Mutating a nanobody against a YdhG-like domain-containing protein

The target, a YdhG-like domain-containing protein from Bacteroidota: MSSKKVDEFLEKLEHPLKEEMMALRDTIMKVHSEITEDVKWGGPSFYYKGDIATFSLRVKDTLTLVFHQAEGLTSGSVLEPASKGKAYAKFKSLDEVEAKSKELQAVIKQWIQLRDKS

The starting binder, a 121-residue nanobody: EVQLVESGGGVVQPGGSLRLSCAASGFRPRYPVLYWYRQAAGIERELIARIKYRNKTSYVDSVKGRFTISRDNSENTMYLQMNSLRAEDTGLYYCAKRAYNRATGKYENIWGQGTLVTVSS

Folding the sequences together gives this model.
């Protein structure tokens, strides 16, 4: 079941990378049936036993997915380390979303495994 | 570059059916809102059907129950199935996509060239 709040947010959104955001939302949500979504901090946000990641919409030419707690996430090169234990995944086109989808899903699966063990 | 090409128009008798196609290139049709418009002689284009993200559809009252909008993402094609056609359905049919125009900072429609539907005996 998709979140009505995220659907309404996306319906109103005017952003050059909106289609990329919709593609990433689908990519993340299909990893596990218990991933939930909401609108937090001004963007769509994903949760599984903790906040996974949130879209940052401040930059018009790059879509950034902010991972709130990236400690222990070591899958692939899709994550750029950031301060305070955070990391970013950045996308500039739908082709780039599709090219990085498997690596992003591996990161989400790694998050789920870490949270299932604790 | 986004391009839309309509096809499937023709001459049909009242009560007949036609299926219009809108071939898309330069984007993935799964995510954007896609539209069918029609234009009868002497009036402005009117929106008749819309398909949104996750295939949410809407129609104007005059076509509801007779027309069905759909899309096939594997073929990059949107369709309009038109049943129980009437003389007032005659017109030029356009597909459209809203696209973000970076120069203006706003969404605007990108149009195909249109396909003619004539309903007459």
């Amino acid at each position: 079941m998709s979140s009505k709040k995220v659907d309404e947010f996306l319906e109103k959104l005017e952003h050059p990378l909106k289609e990329e955001m919709m593609a990433l939302r689908d990519t993340i949500m299909k990893v596990h049936s218990e991933i939930t979504e909401d609108v937090k901090w001004g963007g769509p946000s994903f949760y599984y036993k903790g906040d996974i990641a949130t879209f940052s919409l401040r930059v018009k030419d790059t879509l950034t997915l902010v991972f709130h707690q990236a400690e222990g996430l070591t899958s692939g090169s899709v994550l750029e380390p950031a301060s305070k234990g955070k990391a970013y995944a950045k996308f500039k086109s739908l082709d780039e979303v599709e090219a990085k989808s498997k690596e992003l899903q591996a990161v989400i699966k790694q998050w789920i495994q870490l949270r299932d063990k604790s | 570059e986004v391009q839309l090409v309509e096809s499937g128009g023709g001459v049909v008798q009242p009560g007949g059916s036609l299926r219009l196609s809108c071939a898309a290139s330069g984007f993935r049709p799964r995510y954007p809102v896609l539209y069918w418009y029609r234009q009868a002689a002497g009036i402005e284009r009117e929106l008749i059907a819309r398909i949104k993200y996750r295939n949410k559809t809407s129609y104007v009252d005059s076509v509801k129950g007779r027309f069905t909008i759909s899309r096939d993402n594997s073929e990059n094609t949107m369709y309009l199935q038109m049943n129980s056609l009437r003389a007032e359905d005659t017109g030029l049919y356009y597909c459209a996509k809203r696209a973000y125009n970076r120069a203006t900072g706003k969404y605007e429609n990108i149009w195909g060239q249109g396909t003619l539907v004539t309903v007459s005996s």

The site is mostly helical and rich in acidic residues: D7, E11, E19, D26, D95 and E98. Among them lie the hydrophobic L10, M22, A23 and L94, the basic K18 and R25, and a loop from L13 to P16. Numbering runs sequentially along each chain, not by an antibody scheme. All structures and binding outcomes here are predicted, not measured.

In the binder's CDR1, Y31 lies against target E19, M22, A23 and L94, and R28 rests on L94 while pairing with D95 and E98. In CDR2, Y53 meets target M22 and D26, and K52 pairs with E11. CDR3 offers K97 to target E19 and covers the loop with Y100, R102 and Y107. Each step mutates the reference, meaning the best binder so far, and is compared with it.

The first step is Y to K at position 107. Basically, it pushes predicted binding sharply downward. The tyrosine lies against target E14 and hydrogen-bonds to the backbone of H15. Lysine might seem a natural partner for a glutamate, but the variant has no reliable placement on the target. Charge alone apparently cannot replace a broad ring and its hydroxyl.

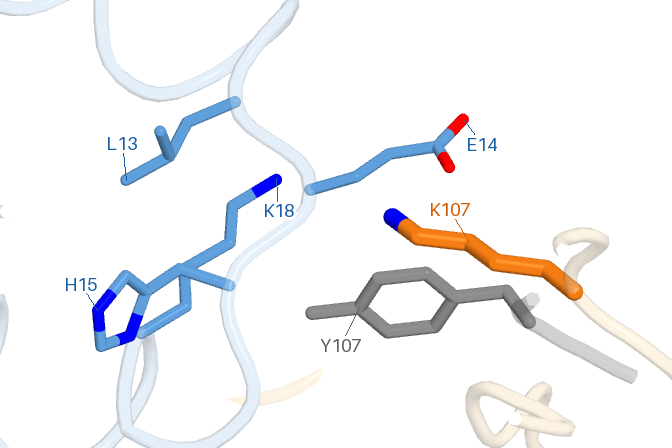
Y to K at position 107, laid onto the reference pose, with the old side chain gray, the new one orange, and target L13, E14, H15 and K18 blue. Here and below, any dashes link polar atoms that lie close in one sampled model; the discussion ignores those that don't recur across predictions.

The next variant combines Y to V at position 53, Y to K at position 100 and R to T at position 102. Modelled against the target, it shows a large loss in affinity. Binder Y53 packs against target M22 and D26, hydrogen-bonding to D26 and the M22 backbone, while binder Y100 and R102 rest on P16. Valine's side chain cannot hydrogen-bond, but with simultaneous changes and an uncertain pose, no single mutation can be blamed.

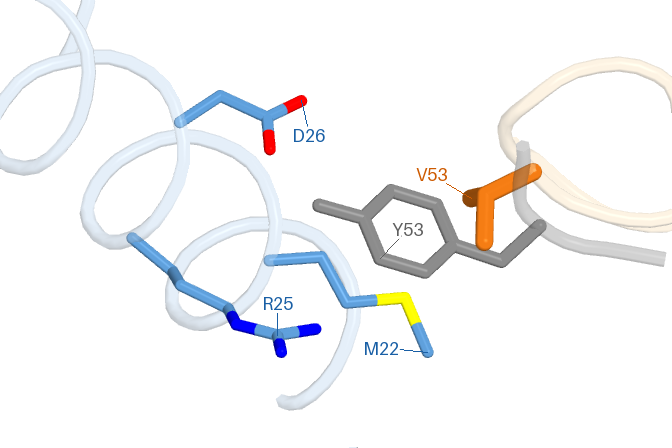
Y to V at position 53, laid onto the reference pose, beside target M22, R25 and D26.

Y to D at position 107 is predicted to be strongly unfavorable for binding. Aspartate gives up the ring that covers target E14 and would bring a negative charge near that glutamate. Either could hurt, though the modelled complex is too uncertain to say which does.

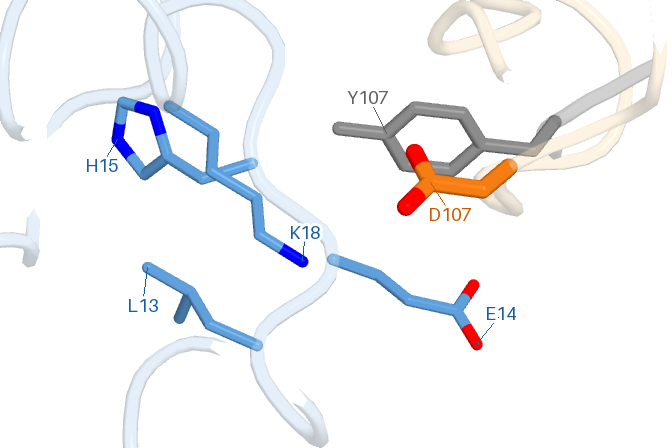
Y to D at position 107, with target L13, E14, H15 and K18.

In the binder's CDR3, Y to E at position 100 greatly weakens computed binding. The tyrosine sits against target P16, and aromatic faces generally pair well with proline rings. A charged, flexible glutamate is probably a poor substitute, and no convincing pose emerges.

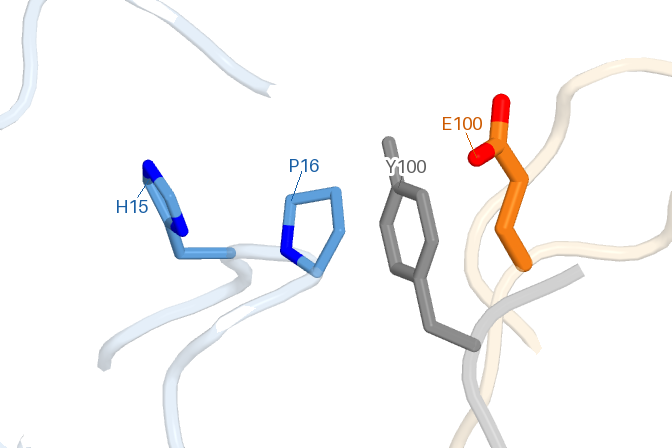
Y to E at position 100, with target H15 and P16.

From what the model says, Y to V at position 107 likely has little effect on binding. However, the nanobody sits differently: where tyrosine meets target E14 and H15, valine lies against L94 and E98. The tie therefore does not show that valine can do the tyrosine's job, and the starting design remains the reference.

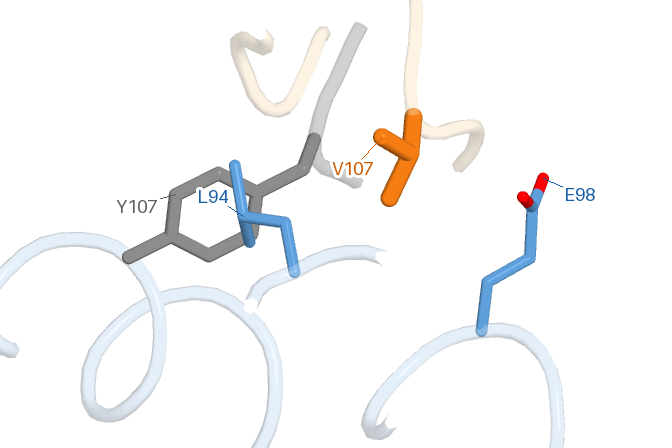
Y to V at position 107, with the old binder laid onto the new pose near target L94 and E98.

Following Y to V at position 100, the complex is predicted to be less stable, and its geometry is uncertain. The loss is milder than with glutamate. Hydrophobic character may count for something beside target P16, but a short, branched side chain seems unable to match the ring.

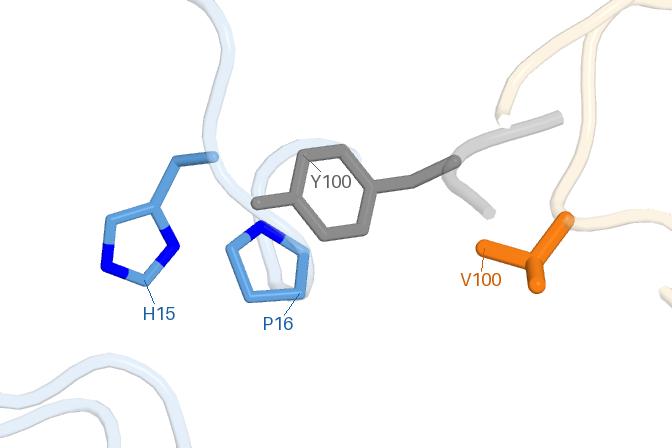
Y to V at position 100, laid onto the reference pose, with target H15 and P16.

Y to S at position 107 basically moves expected binding downward. Serine keeps a hydroxyl but holds it close to the main chain, so it probably can neither cover target E14 nor reach the H15 backbone as tyrosine does. There is no dependable pose in which to check this.

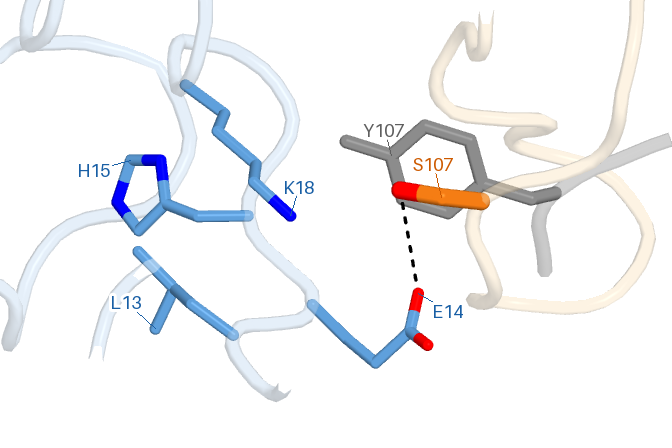
Y to S at position 107, near target L13, E14, H15 and K18.

The variant with P to K at position 32 shows a loss in predicted affinity. This CDR1 proline rests against target E19. Lysine could in principle form a salt bridge there, but the model finds no clear way to seat the binder. Proline's stiffness may help shape CDR1, and target E19 already has a partner in binder K97.

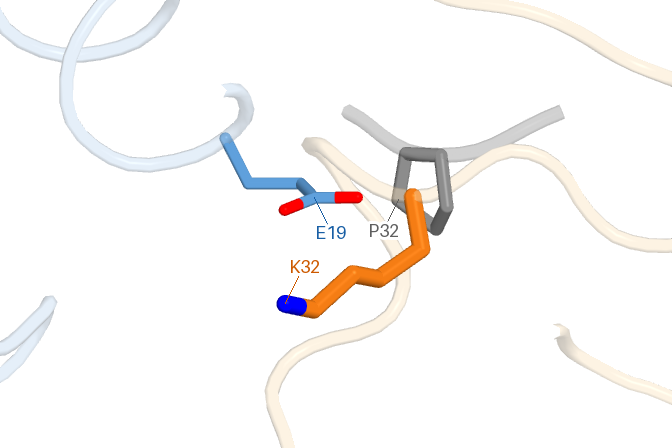
P to K at position 32, with target E19.

R to E at position 30 is favorable for modelled binding. The CDR1 arginine forms a salt bridge with target D26, whereas the glutamate makes no lasting contact. Elsewhere, binder R98 now comes close to the like-charged target K18. These contacts do not explain the gain, though they suggest the bridge is dispensable, perhaps because binder Y53 and R54 also engage D26. The E30 variant becomes the reference.

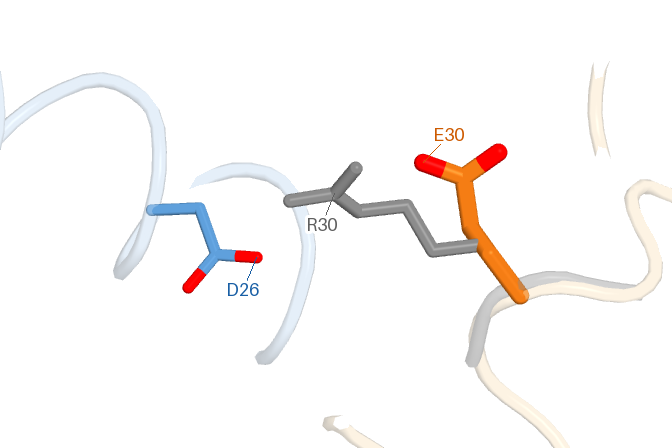
R to E at position 30, with target D26.

Back in CDR3, Y to R at position 107 weakens predicted binding. Arginine keeps the packing against target E14 and the hydrogen bond to the H15 backbone, and adds a backbone hydrogen bond with E14 and a salt bridge to E19. It also presses against the positive target K18, although binder R98 is no longer close to that lysine. Farther off, binder Y31 leaves target L94, and Y53 loses its bond to the M22 backbone. Repulsion and these losses may outweigh the local gains, and Y107 stays.

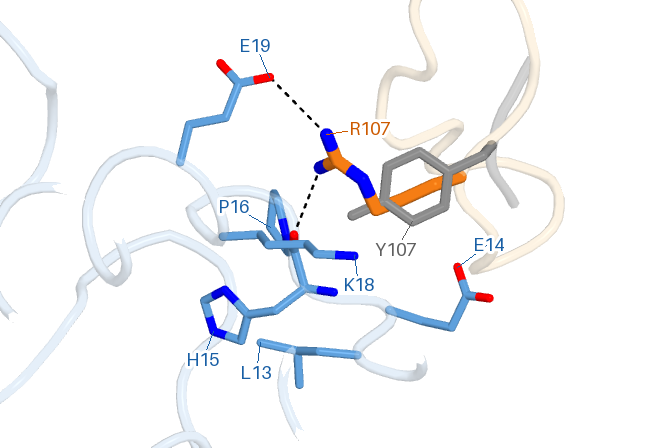
Y to R at position 107, with target L13 through P16, K18 and E19.

By the model's account, A to S at position 99 likely enhances binding. Neither residue at this CDR3 position touches the target consistently, so the contacts offer no explanation. The hydroxyl might help settle the loop that carries binder Y100, but that is conjecture. S99 joins E30 in the reference.

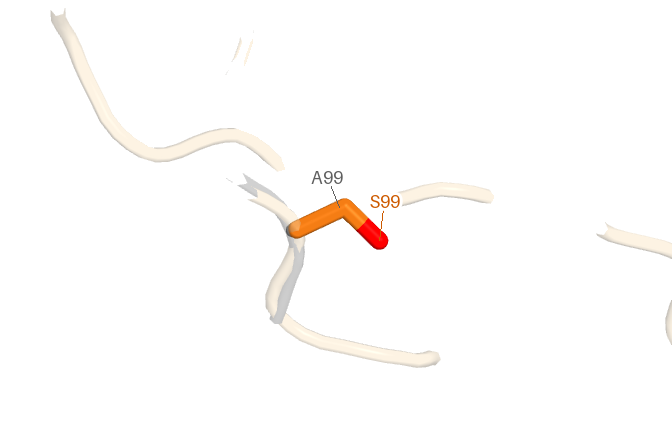
A to S at position 99, with no target residue close enough to be drawn.

Following Y to I at position 53, R to Y at position 54 and K to Q at position 56, the modelled complex is far less stable. In the reference, binder Y53 hydrogen-bonds to target M22 and D26, R54 pairs with D26 despite the nearby target R25, and K56 grazes D7. The variant, which cannot be placed with any certainty, removes both the Y53 hydroxyl and positive charge from CDR2. Either could matter against this acidic surface.

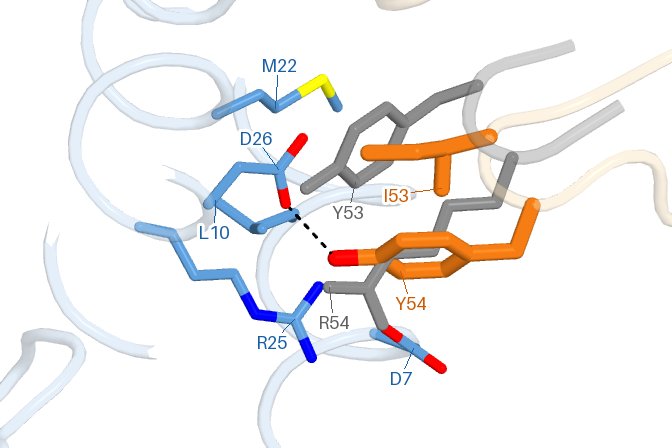
Y to I at position 53 and R to Y at position 54, with target D7, L10, M22, R25 and D26.

Together, F to L at position 27, Y to R at position 31 and Y to L at position 53 push predicted binding steeply downward. Binder F27 only brushes target E19, but Y31 covers the hydrophobic M22, A23 and L94, an awkward place for arginine's charge. Leucine cannot reproduce the hydrogen bonds of binder Y53. The pose is unresolved, and the effects cannot be separated.

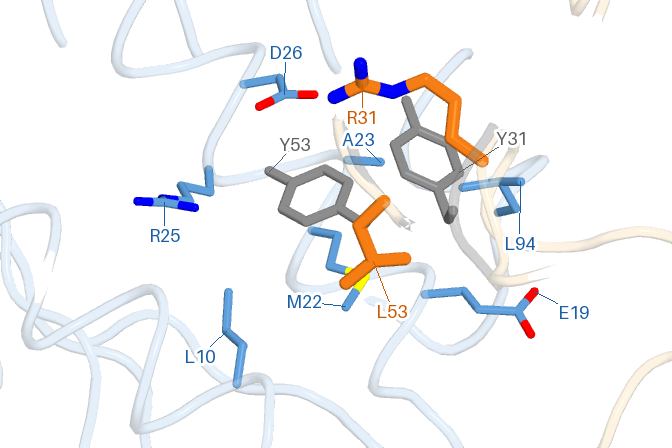
Y to L at position 53 and Y to R at position 31, laid onto the reference pose, with target residues including E19, M22, A23, D26 and L94.

Another variant carries Y to S at position 31, Y to P at position 100 and Y to N at position 107, and its computed affinity falls a long way. Binder S31 keeps none of the tyrosine's packing. Y100, which in this reference covers target E14, H15 and P16, gives way to a proline against P16 and E19, and N107 bonds to the backbone of target L13 instead of H15.

The whole binder shifts. Its Y53 and R54 pick up target D7, and R102 bonds to the P16 backbone, but P32 leaves E19 and Y53 loses its hydrogen bonds to M22 and D26. The replaced rings may collectively hold the nanobody in register.

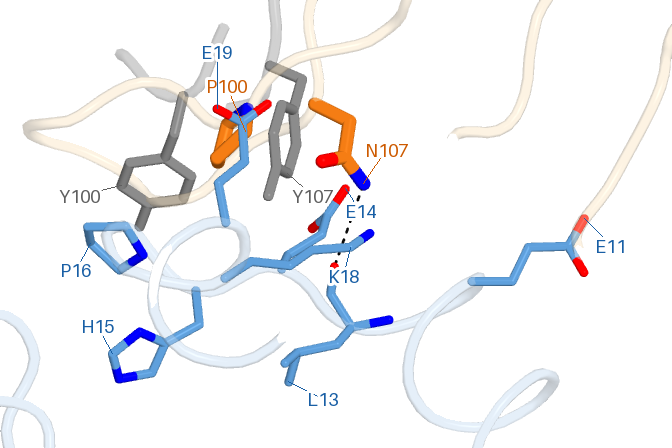
Y to P at position 100 and Y to N at position 107, with target E11, L13 through P16, K18 and E19.

The combination of R to K at position 98, R to N at position 102 and Y to T at position 107 is predicted to be very unfavorable for binding. Binder K98 skims target E19 instead of approaching K18, N102 keeps only a trace of the P16 contact, and T107 hydrogen-bonds to E14 instead of H15. As with arginine at 107, binder Y31 loses target L94 and Y53 loses its bond to the M22 backbone, suggesting that changes in CDR3 can loosen the other loops' hold.

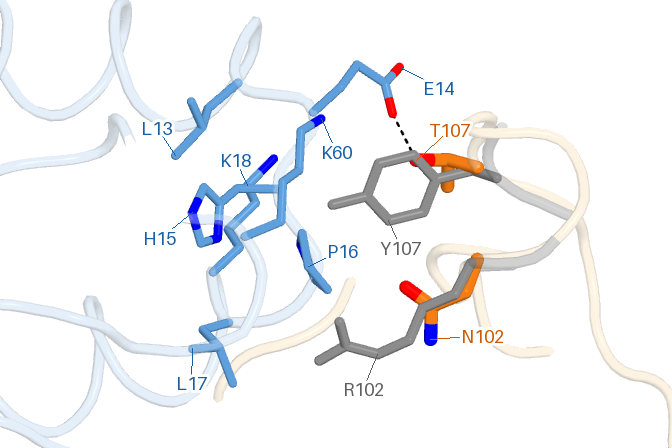
Y to T at position 107 and R to N at position 102, with target L13 through K18 and K60.

Across CDR1 and CDR3, V to T at position 33, R to D at position 98 and Y to W at position 100 together strengthen predicted binding. Position 33 has no persistent target contact before or after. Binder D98 only grazes target E19, but it removes a positive charge from beside K18. W100 covers target E14, H15 and P16 as the tyrosine does, with a larger ring. Binder Y107 gains packing against target H15 and K18, while R102 lets go of P16. Charge relief and a broader aromatic face are both plausible causes, though neither is tested alone. All three mutations are kept.

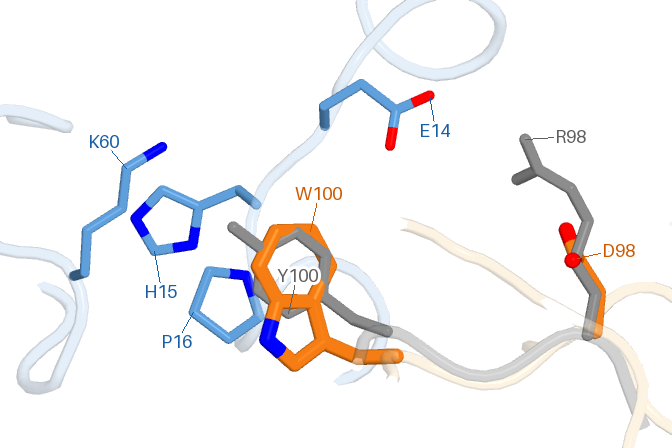
Y to W at position 100 and R to D at position 98, with target E14, H15, P16 and K60.

The best design overall carries E30, T33, D98, S99 and W100, has a confidently modelled interface, and is predicted to bind far better than the start: EVQLVESGGGVVQPGGSLRLSCAASGFRPEYPTLYWYRQAAGIERELIARIKYRNKTSYVDSVKGRFTISRDNSENTMYLQMNSLRAEDTGLYYCAKDSWNRATGKYENIWGQGTLVTVSS

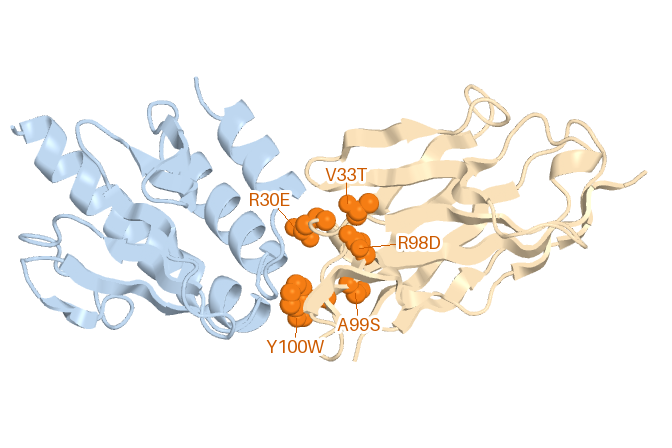
The final complex, with the target pale blue, the binder pale orange, and side chains that differ from the start as orange spheres.

For this target, the predictions favor aromatic residues flanked by well-placed positive charges. Binder Y31 covers target M22, A23 and L94, and Y53 hydrogen-bonds to M22 and D26. Every variant lacking either fares much worse, though always with other mutations present. Over the target's E14 to P16 loop, the preference is for tryptophan or tyrosine at binder position 100 and, in this pose, tyrosine at 107. Around these rings, binder R28 pairs with target D95 and E98, K52 with E11, R54 with D26, K56 with D7 and K97 with E19.

Positive charge is not favored everywhere. The predictions prefer glutamate to arginine at binder position 30 and proline to lysine at 32, and they accommodate aspartate at 98. They also prefer serine to alanine at 99, without any direct contact. They argue against trading the interface rings for small or charged side chains, against crowding target K18 with positive charge, and against new CDR3 contacts that come at the expense of those made by binder Y31 and Y53.